A minibinder at the surface of a DUF4349 domain

The starting design was a 92-residue minibinder that lay against a DUF4349 domain-containing protein from Actinomycetes, touching it through two helices and a loop. All structures here were computed, and every statement about binding is a prediction drawn from a modeled interface, with nothing measured.

Target sequence: MATLTACGGGSTTSGSTGGTAATAKTADQVTADITAKIPSAKLFKSYTAADDPNHQLGRPNGYTSKTAFSDSRVPADQAEFAEPDVVERGGSVEVFADEAGAKTRMNYIQEIVKKLPAATEYDYLNGPVLVRVSKLLTPDQAKEYDAALR

Starting binder sequence: RRRFRHRLGLSDERYEQLIDLLAGRVDMQEFARTMRSFRDELSPEALRRFLELRAEFRREFGGDYFYALPPVSDEPLEAAAERVEELAEEFA

Here is the predicted structure of the unmutated complex.
Amino acid sequence: MATLTACGGGSTTSGSTGGTAATAKTADQVTADITAKIPSAKLFKSYTAADDPNHQLGRPNGYTSKTAFSDSRVPADQAEFAEPDVVERGGSVEVFADEAGAKTRMNYIQEIVKKLPAATEYDYLNGPVLVRVSKLLTPDQAKEYDAALR
Amino acid sequence: RRRFRHRLGLSDERYEQLIDLLAGRVDMQEFARTMRSFRDELSPEALRRFLELRAEFRREFGGDYFYALPPVSDEPLEAAAERVEELAEEFA
């Protein structure tokens, strides 16, 4: 470890022993947690930098992992012909390096939603995790995703 | 004259509507409704190829907001016209 906490004074590790930092969940892990709690939700895709339609994966201040999922409760005829990974078919999980990144992303999306009602969606945060949910679900159905994040 | 550009068997108006659909100038409800009407005018293979092109367009120009954001330039429209013409030649 480059920061061999050593540091922080190298030699002394006694009462300064910190706990192990928790590993942040990836978008795949968050999506698995969601699908375990919401039977209608299914993972569709785990993105790489090469196929991310937003070109943000791995960029500074971009999300560090992203998935798309479907929700079988979305009326099939309202998303007919749309690409299988659009948020309207269910949603997307975007995980950031920190909470500030997730908040910035959600604020950006909500500013678009204010000006363009056709772009509306439900957005839920938990720390560095943003879950984006289809407007084609009812508010009560969408709220299940907020509860699942807890 | 004998060298007509093939337009997928569509009227000029419908052909230009297809270009707009590829360029992302319509919302999702209008997209679904309009694509249903094209199902009777395009072969199943032409329809599938168009949807493949559109997915590529969304990745290149639109990302997640492809259906909602107005175009910031004419570049996507120009590229869409070129790609629809290429598609039409494929089925000539």
């Amino acid at each position: 470890m480059a920061t061999l906490t050593a540091c922080g004074g190298g030699s002394t590790t006694s009462g300064s022993t910190g706990g192990t930092a928790a590993t942040a969940k990836t978008a795949d892990q968050v999506t698995a947690d969601i699908t375990a709690k919401i039977p209608s939700a299914k993972l569709f895709k785990s993105y790489t930098a090469a196929d991310d339609p937003n070109h943000q994966l791995g960029r500074p201040n971009g999300y560090t992992s992203k998935t798309a999922f479907s929700d079988s409760r979305v009326p099939a005829d309202q998303a007919e012909f749309a690409e299988p990974d659009v948020v309207e078919r269910g949603g997307s999980v975007e995980v950031f390096a920190d909470e500030a990144g997730a908040k910035t992303r959600m604020n950006y999306i909500q500013e678009i939603v204010k000006k363009l009602p056709a772009a509306t969606e439900y957005d839920y945060l938990n720390g560095p995790v943003l879950v984006r949910v289809s407007k084609l679900l009812t508010p009560d159905q969408a709220k299940e995703y907020d509860a699942a994040l807890r | 004259r004998r060298r007509f550009r093939h337009r997928l068997g569509l009227s000029d108006e419908r052909y230009e509507q297809l270009i707009d659909l590829l360029a992302g100038r319509v919302d999702m409800q209008e997209f679904a409704r309009t694509m249903r009407s094209f199902r009777d005018e395009l072969s199943p293979e032409a329809l599938r190829r168009f949807l493949e092109l559109r997915a590529e367009f969304r990745r290149e120009f639109g990302g997640d907001y492809f259906y909602a954001l107005p175009p910031v330039s004419d570049e996507p429209l120009e590229a869409a016209a070129e790609r629809v013409e290429e598609l039409a030649e494929e089925f000539a």

Phe31, Met35, Arg36 and Arg39 of the binder's second helix, with Leu51 of its third, gathered around Phe81 in a target loop. Binder arginines paired with the target's nearby Glu80, Glu83 and Asp85. In the loop after the third helix, binder Asp64 met the target's Lys66, Arg105 and Arg132, while Tyr65, Ala68 and Pro70 rested on a nonpolar stretch running from target Ile109 to Ala119. This binder served as the initial working design.

Changing Arg36 to Leu, in the second helix, gave a far poorer predicted binder. The arginine had formed a salt bridge with target Glu80, donated a hydrogen bond to the backbone of Asp77 and leaned on Phe81. Leucine can supply neither polar interaction, which may explain why the variant could not be placed reliably on the target.

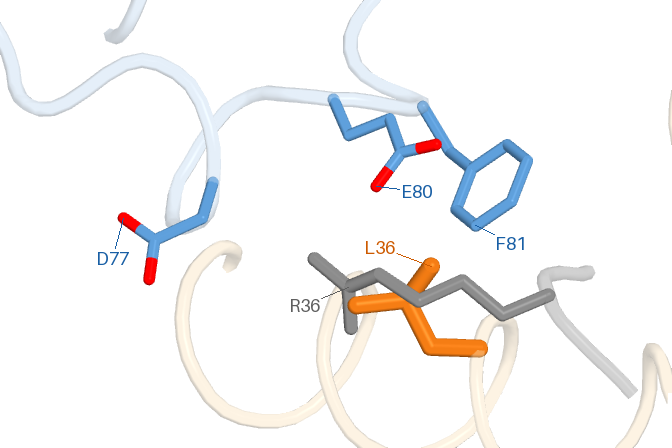
Arg36 to Leu beside target Asp77, Glu80 and Phe81, with the old side chain gray, the new one orange and target residues blue. The close-ups each come from a single predicted structure, whose polar contacts are dashed; the discussion ignores those that don't recur across predictions.

With Leu47 to Ile, in the third helix, predicted binding was essentially unchanged. Both isomers only grazed target Phe81, so the position of the branch apparently mattered little at this edge of the interface. The working design kept its leucine.

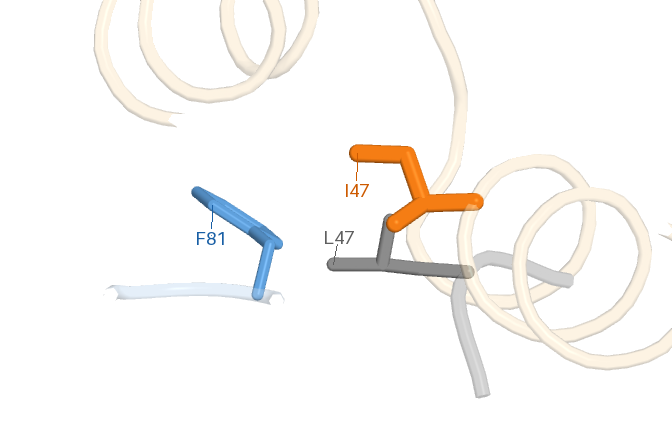
Leu47 to Ile near target Phe81.

A variant combining Phe31 to Met, Leu51 to Gln and loop Tyr67 to Phe ranked worse. The binder settled differently, and both helical positions left target Phe81: Met31 moved to Ala118, while Gln51 found no lasting partner. Phe67, lacking a hydroxyl, traded a hydrogen bond with target Glu83 for contact with Leu116, Ala118 and Ala119. Thinner nonpolar cover around Phe81 is a plausible cause, although the three substitutions were not separated.

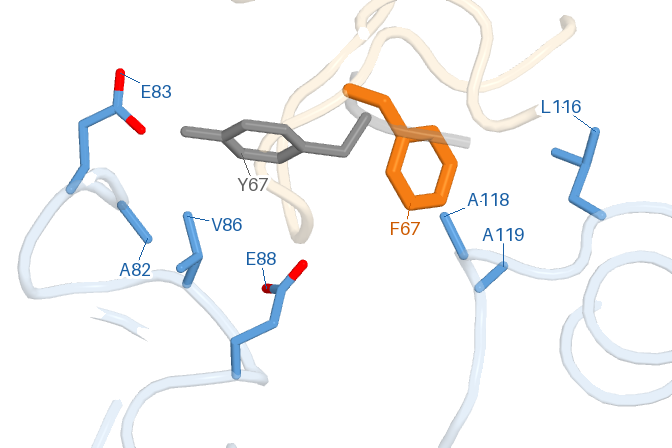
Tyr67 to Phe with target Glu83, Leu116, Ala118 and Ala119.

Substituting loop Leu69 to Arg made no appreciable difference to predicted binding. Leucine had brushed target Ile112 and Leu116, and arginine brushed only Leu116. Such a peripheral position could probably leave a charge in solvent. The substitution was not retained.

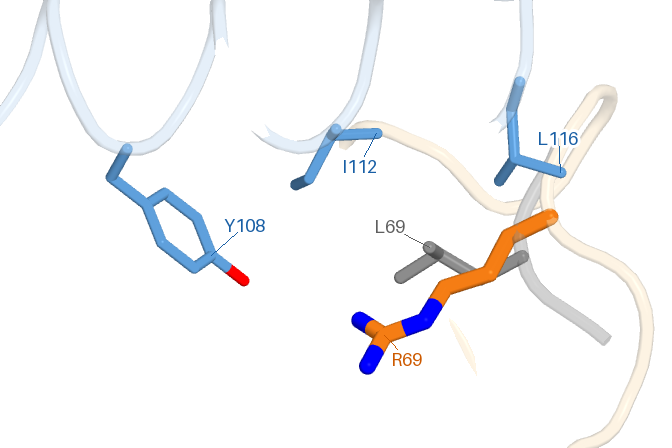
Leu69 to Arg near target Tyr108, Ile112 and Leu116.

Ala55 to Leu, in the third helix, was predicted to diminish binding. Where alanine had scarcely reached target Glu83, leucine pressed against it, and contacts were lost between binder Arg39 and target Phe81 and between binder Asp64 and target Arg132. Nonpolar bulk beside a carboxylate may have disturbed the surrounding fit.

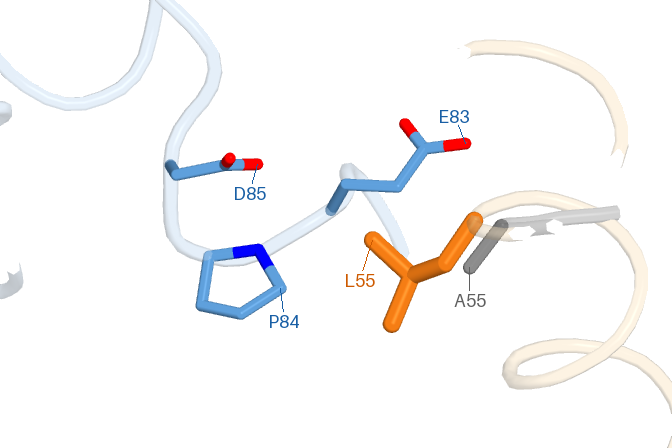
Ala55 to Leu beside target Glu83, Pro84 and Asp85.

Pairing Arg36 to Tyr with Leu69 to Ile sharply reduced predicted binding. No dependable pose emerged. Position 69 had already tolerated a more drastic change, so suspicion fell on position 36, where tyrosine, like leucine, lacked the positive charge to pair with target Glu80.

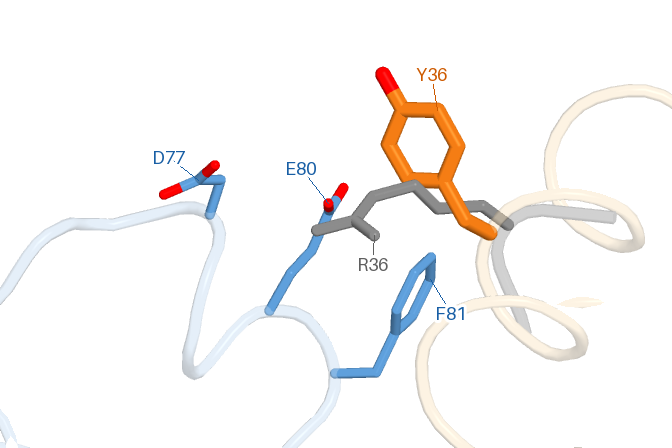
Arg36 to Tyr, laid onto the earlier pose, with target Asp77, Glu80 and Phe81.

The loop variant Gly63 to Glu was a poorer predicted binder. Glycine had lightly touched target Pro53 and Asn54; glutamate engaged both and formed a salt bridge with Lys66. Its binder neighbor Asp64, however, lost its own bridge to that lysine and a hydrogen bond to target Asn54. The new carboxylate seems to have competed with an existing one.

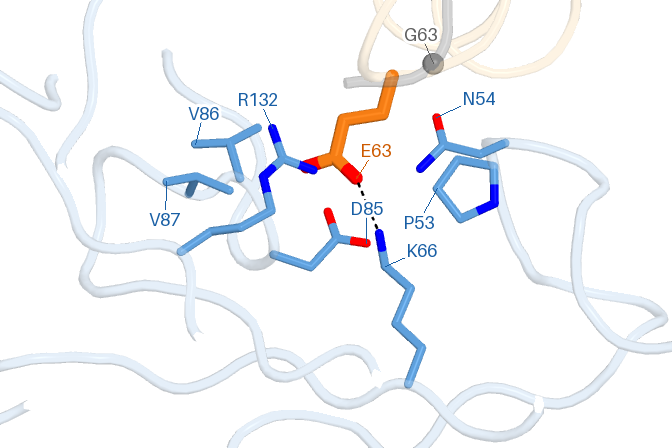
Gly63 to Glu with target Pro53, Asn54 and Lys66.

Two loop substitutions together, Tyr65 to Phe and Pro70 to Ile, left predicted binding about level. Phenylalanine preserved the ring's contact with target Ile109 and Ile112, suggesting that the hydroxyl was dispensable. Isoleucine gave up proline's contact with target Leu116, and contacts elsewhere were both gained and lost. The starting sequence remained the working design.

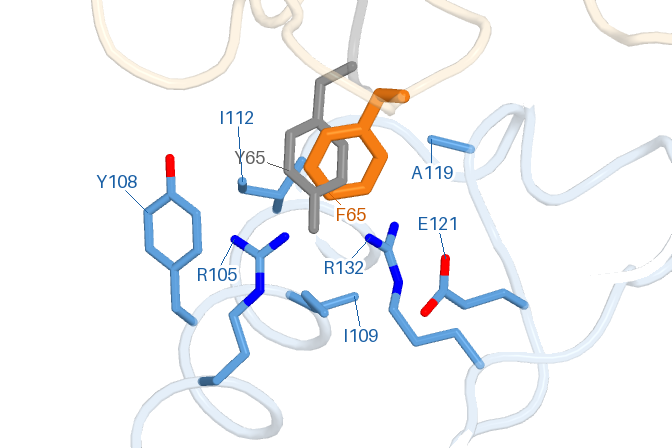
Tyr65 to Phe against target Ile109 and Ile112.

Met28 to Val with Thr34 to Val, both in the second helix, was predicted to boost binding. Methionine had lain against target Ala79, Ala82 and Glu88. In an altered pose, the shorter Val28 touched Glu88 and Ala118 and made a backbone hydrogen bond with Pro117, while binder Arg58 gained a salt bridge to target Glu83. Position 34 had no persistent target contact before or after, though an indirect contribution could not be excluded. Both valines entered the working design.

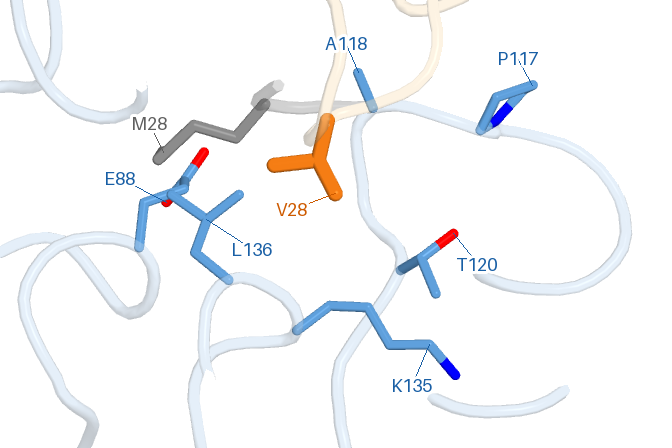
Met28 to Val, with the old binder laid onto the new pose, near target Glu88, Pro117 and Ala118.

On this background, Tyr65 to Gly ranked about the same. The tyrosine had now been resting on target Ala119, whereas glycine skimmed Val86, Val87 and Glu88. Binder Pro71 picked up target Tyr108 and Ile112, perhaps compensating for the missing ring. The working design stayed as it was.

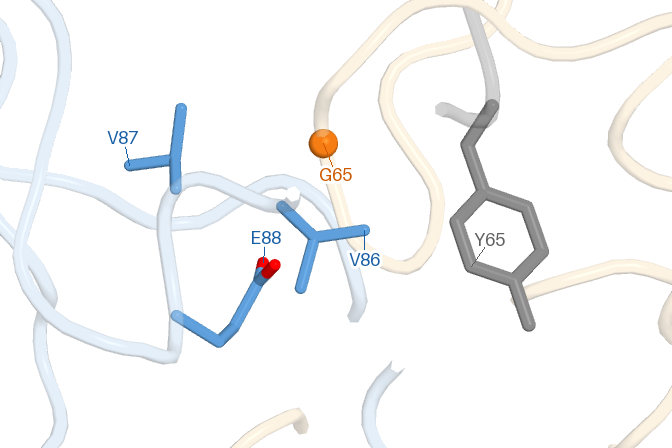
Tyr65 to Gly, with the old binder laid onto the new pose, near target Val86, Val87 and Glu88.

Predicted binding was greatly reduced by Met35 to Leu, in the second helix. Both side chains contacted target Phe81, although the variant lost a hydrogen bond from binder Gln29 to target Gln78 and some contact between binder Arg36 and target Glu80. Flexible, unbranched methionine may fit the ring better, but the contacts did not account for so large an effect.

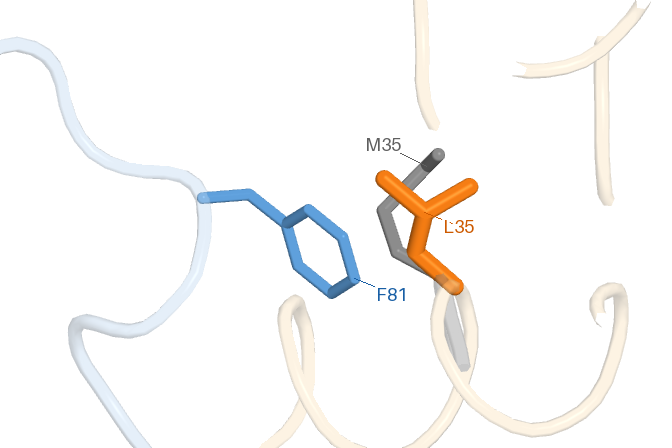
Met35 to Leu against target Phe81.

Combining Tyr65 to Gly, Phe66 to Val and Tyr67 to Leu produced a better predicted binder. The pose changed, and the loop exchanged partners. Phe66 had contacted target Ile109, Ile112, Ala119 and Arg132; Val66 instead lay against Ala82, Val86 and Glu88, with a backbone hydrogen bond to Glu88. Tyr67 had hardly reached target Tyr108, whereas Leu67 covered nonpolar Leu116, Ala118 and Ala119. Binder Asp27 also gained a salt bridge with target Lys135. Since Gly65 alone had been neutral, the gain probably required one or both aliphatic residues. All three substitutions were carried forward.

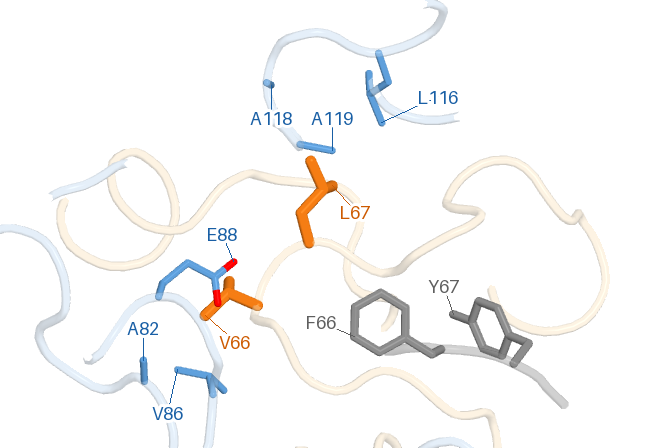
Phe66 to Val and Tyr67 to Leu, with the old binder laid onto the new pose, near target Val86, Glu88, Leu116 and Ala119.

A variant carrying Val28 to Lys, Arg54 to Asn and Arg59 to Trp ranked far worse. It yielded no trustworthy pose. Val28 had nestled against target Ala79, Glu88 and Leu136; in the third helix, Arg54 had paired with target Glu83, and Arg59 had made a backbone hydrogen bond with His55. A charge in a partly nonpolar site, a lost salt bridge or a bulky indole could each have been responsible.

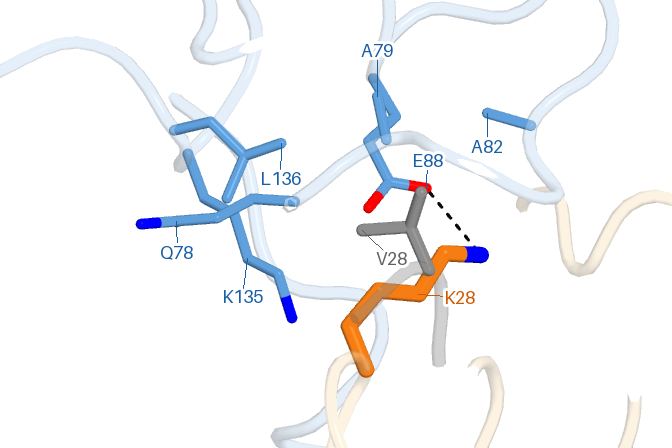
Val28 to Lys with target Ala79, Glu88, Lys135 and Leu136.

Predicted binding improved with Pro76 to Val, in the fourth helix. Neither residue kept any contact with the target, so the interface offered no explanation; an effect on the binder's own fold is possible. Val76 joined the working design.

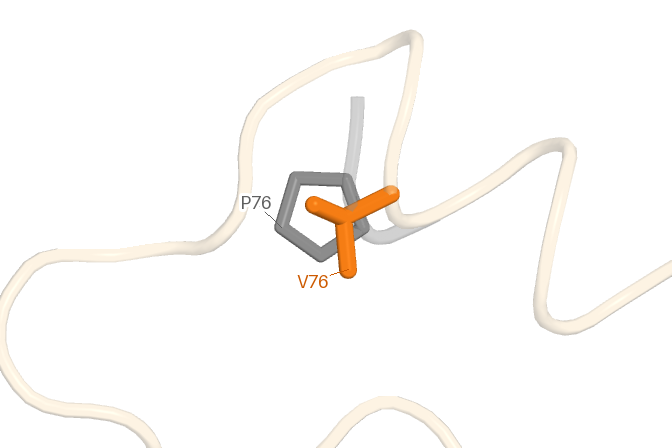
Pro76 to Val, with no target residue close enough to be drawn.

Arg59 to Phe together with Leu67 to Asp was predicted to diminish binding. Phe59 kept the backbone hydrogen bond to target His55 and added contact with Asp51 and Pro53. Asp67 abandoned the target's Leu116, Ala118 and Ala119 for a hydrogen bond with Asn54 and salt bridges with Arg105 and Arg132, close to the like charge of Glu94. The new ion pairs may not have repaid the uncovering of the nonpolar patch, though neither substitution was tried alone. Neither was kept.

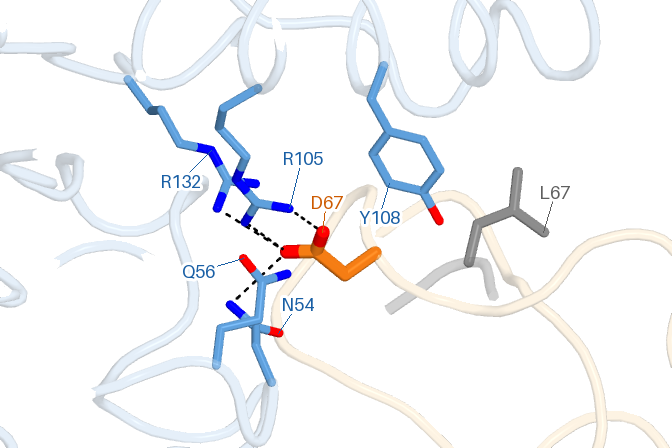
Leu67 to Asp, with the old binder laid onto the new pose, near target Asn54, Arg105 and Arg132.

The best design overall therefore carried Val28, Val34, Gly65, Val66, Leu67 and Val76. It was a far better predicted binder than the start, with a confidently modeled interface.

Final binder sequence: RRRFRHRLGLSDERYEQLIDLLAGRVDVQEFARVMRSFRDELSPEALRRFLELRAEFRREFGGDGVLALPPVSDEVLEAAAERVEELAEEFA

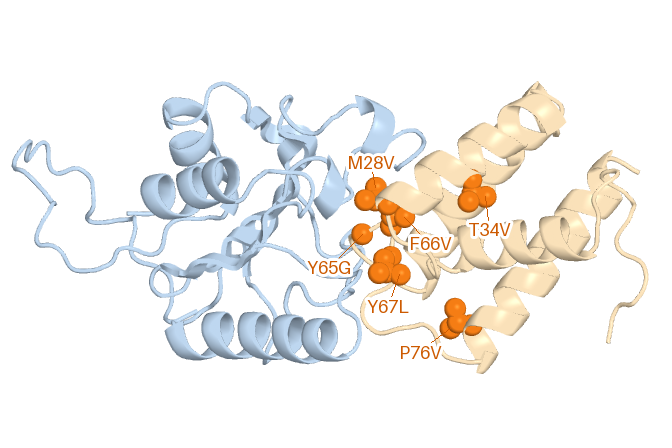
The final complex, with the target pale blue, the binder pale orange and side chains that differ from the start shown as orange spheres.

The predictions favor a binder that surrounds target Phe81 with nonpolar side chains, here Phe31, Met35 and Leu51, and meets the adjoining acids with arginines: positions 36 and 39 for Glu80, and 54 and 58 for Glu83 and Asp85. Binder Asp64 suits the target's basic cluster of Lys66, Arg105 and Arg132. Modest aliphatic residues were favored, always in combinations, at binder position 28 against target Ala79 and Leu136, at 66 against Val86, and at 67 over Leu116, Ala118 and Ala119. Binder positions 47, 65 and 69 appear tolerant, and valine is preferred to proline at 76, away from the interface. The predictions argue against replacing Arg36, exchanging Met35 for leucine, adding bulk at 55 or placing a competing acid at 63, and more tentatively against charged residues at 28 and 67.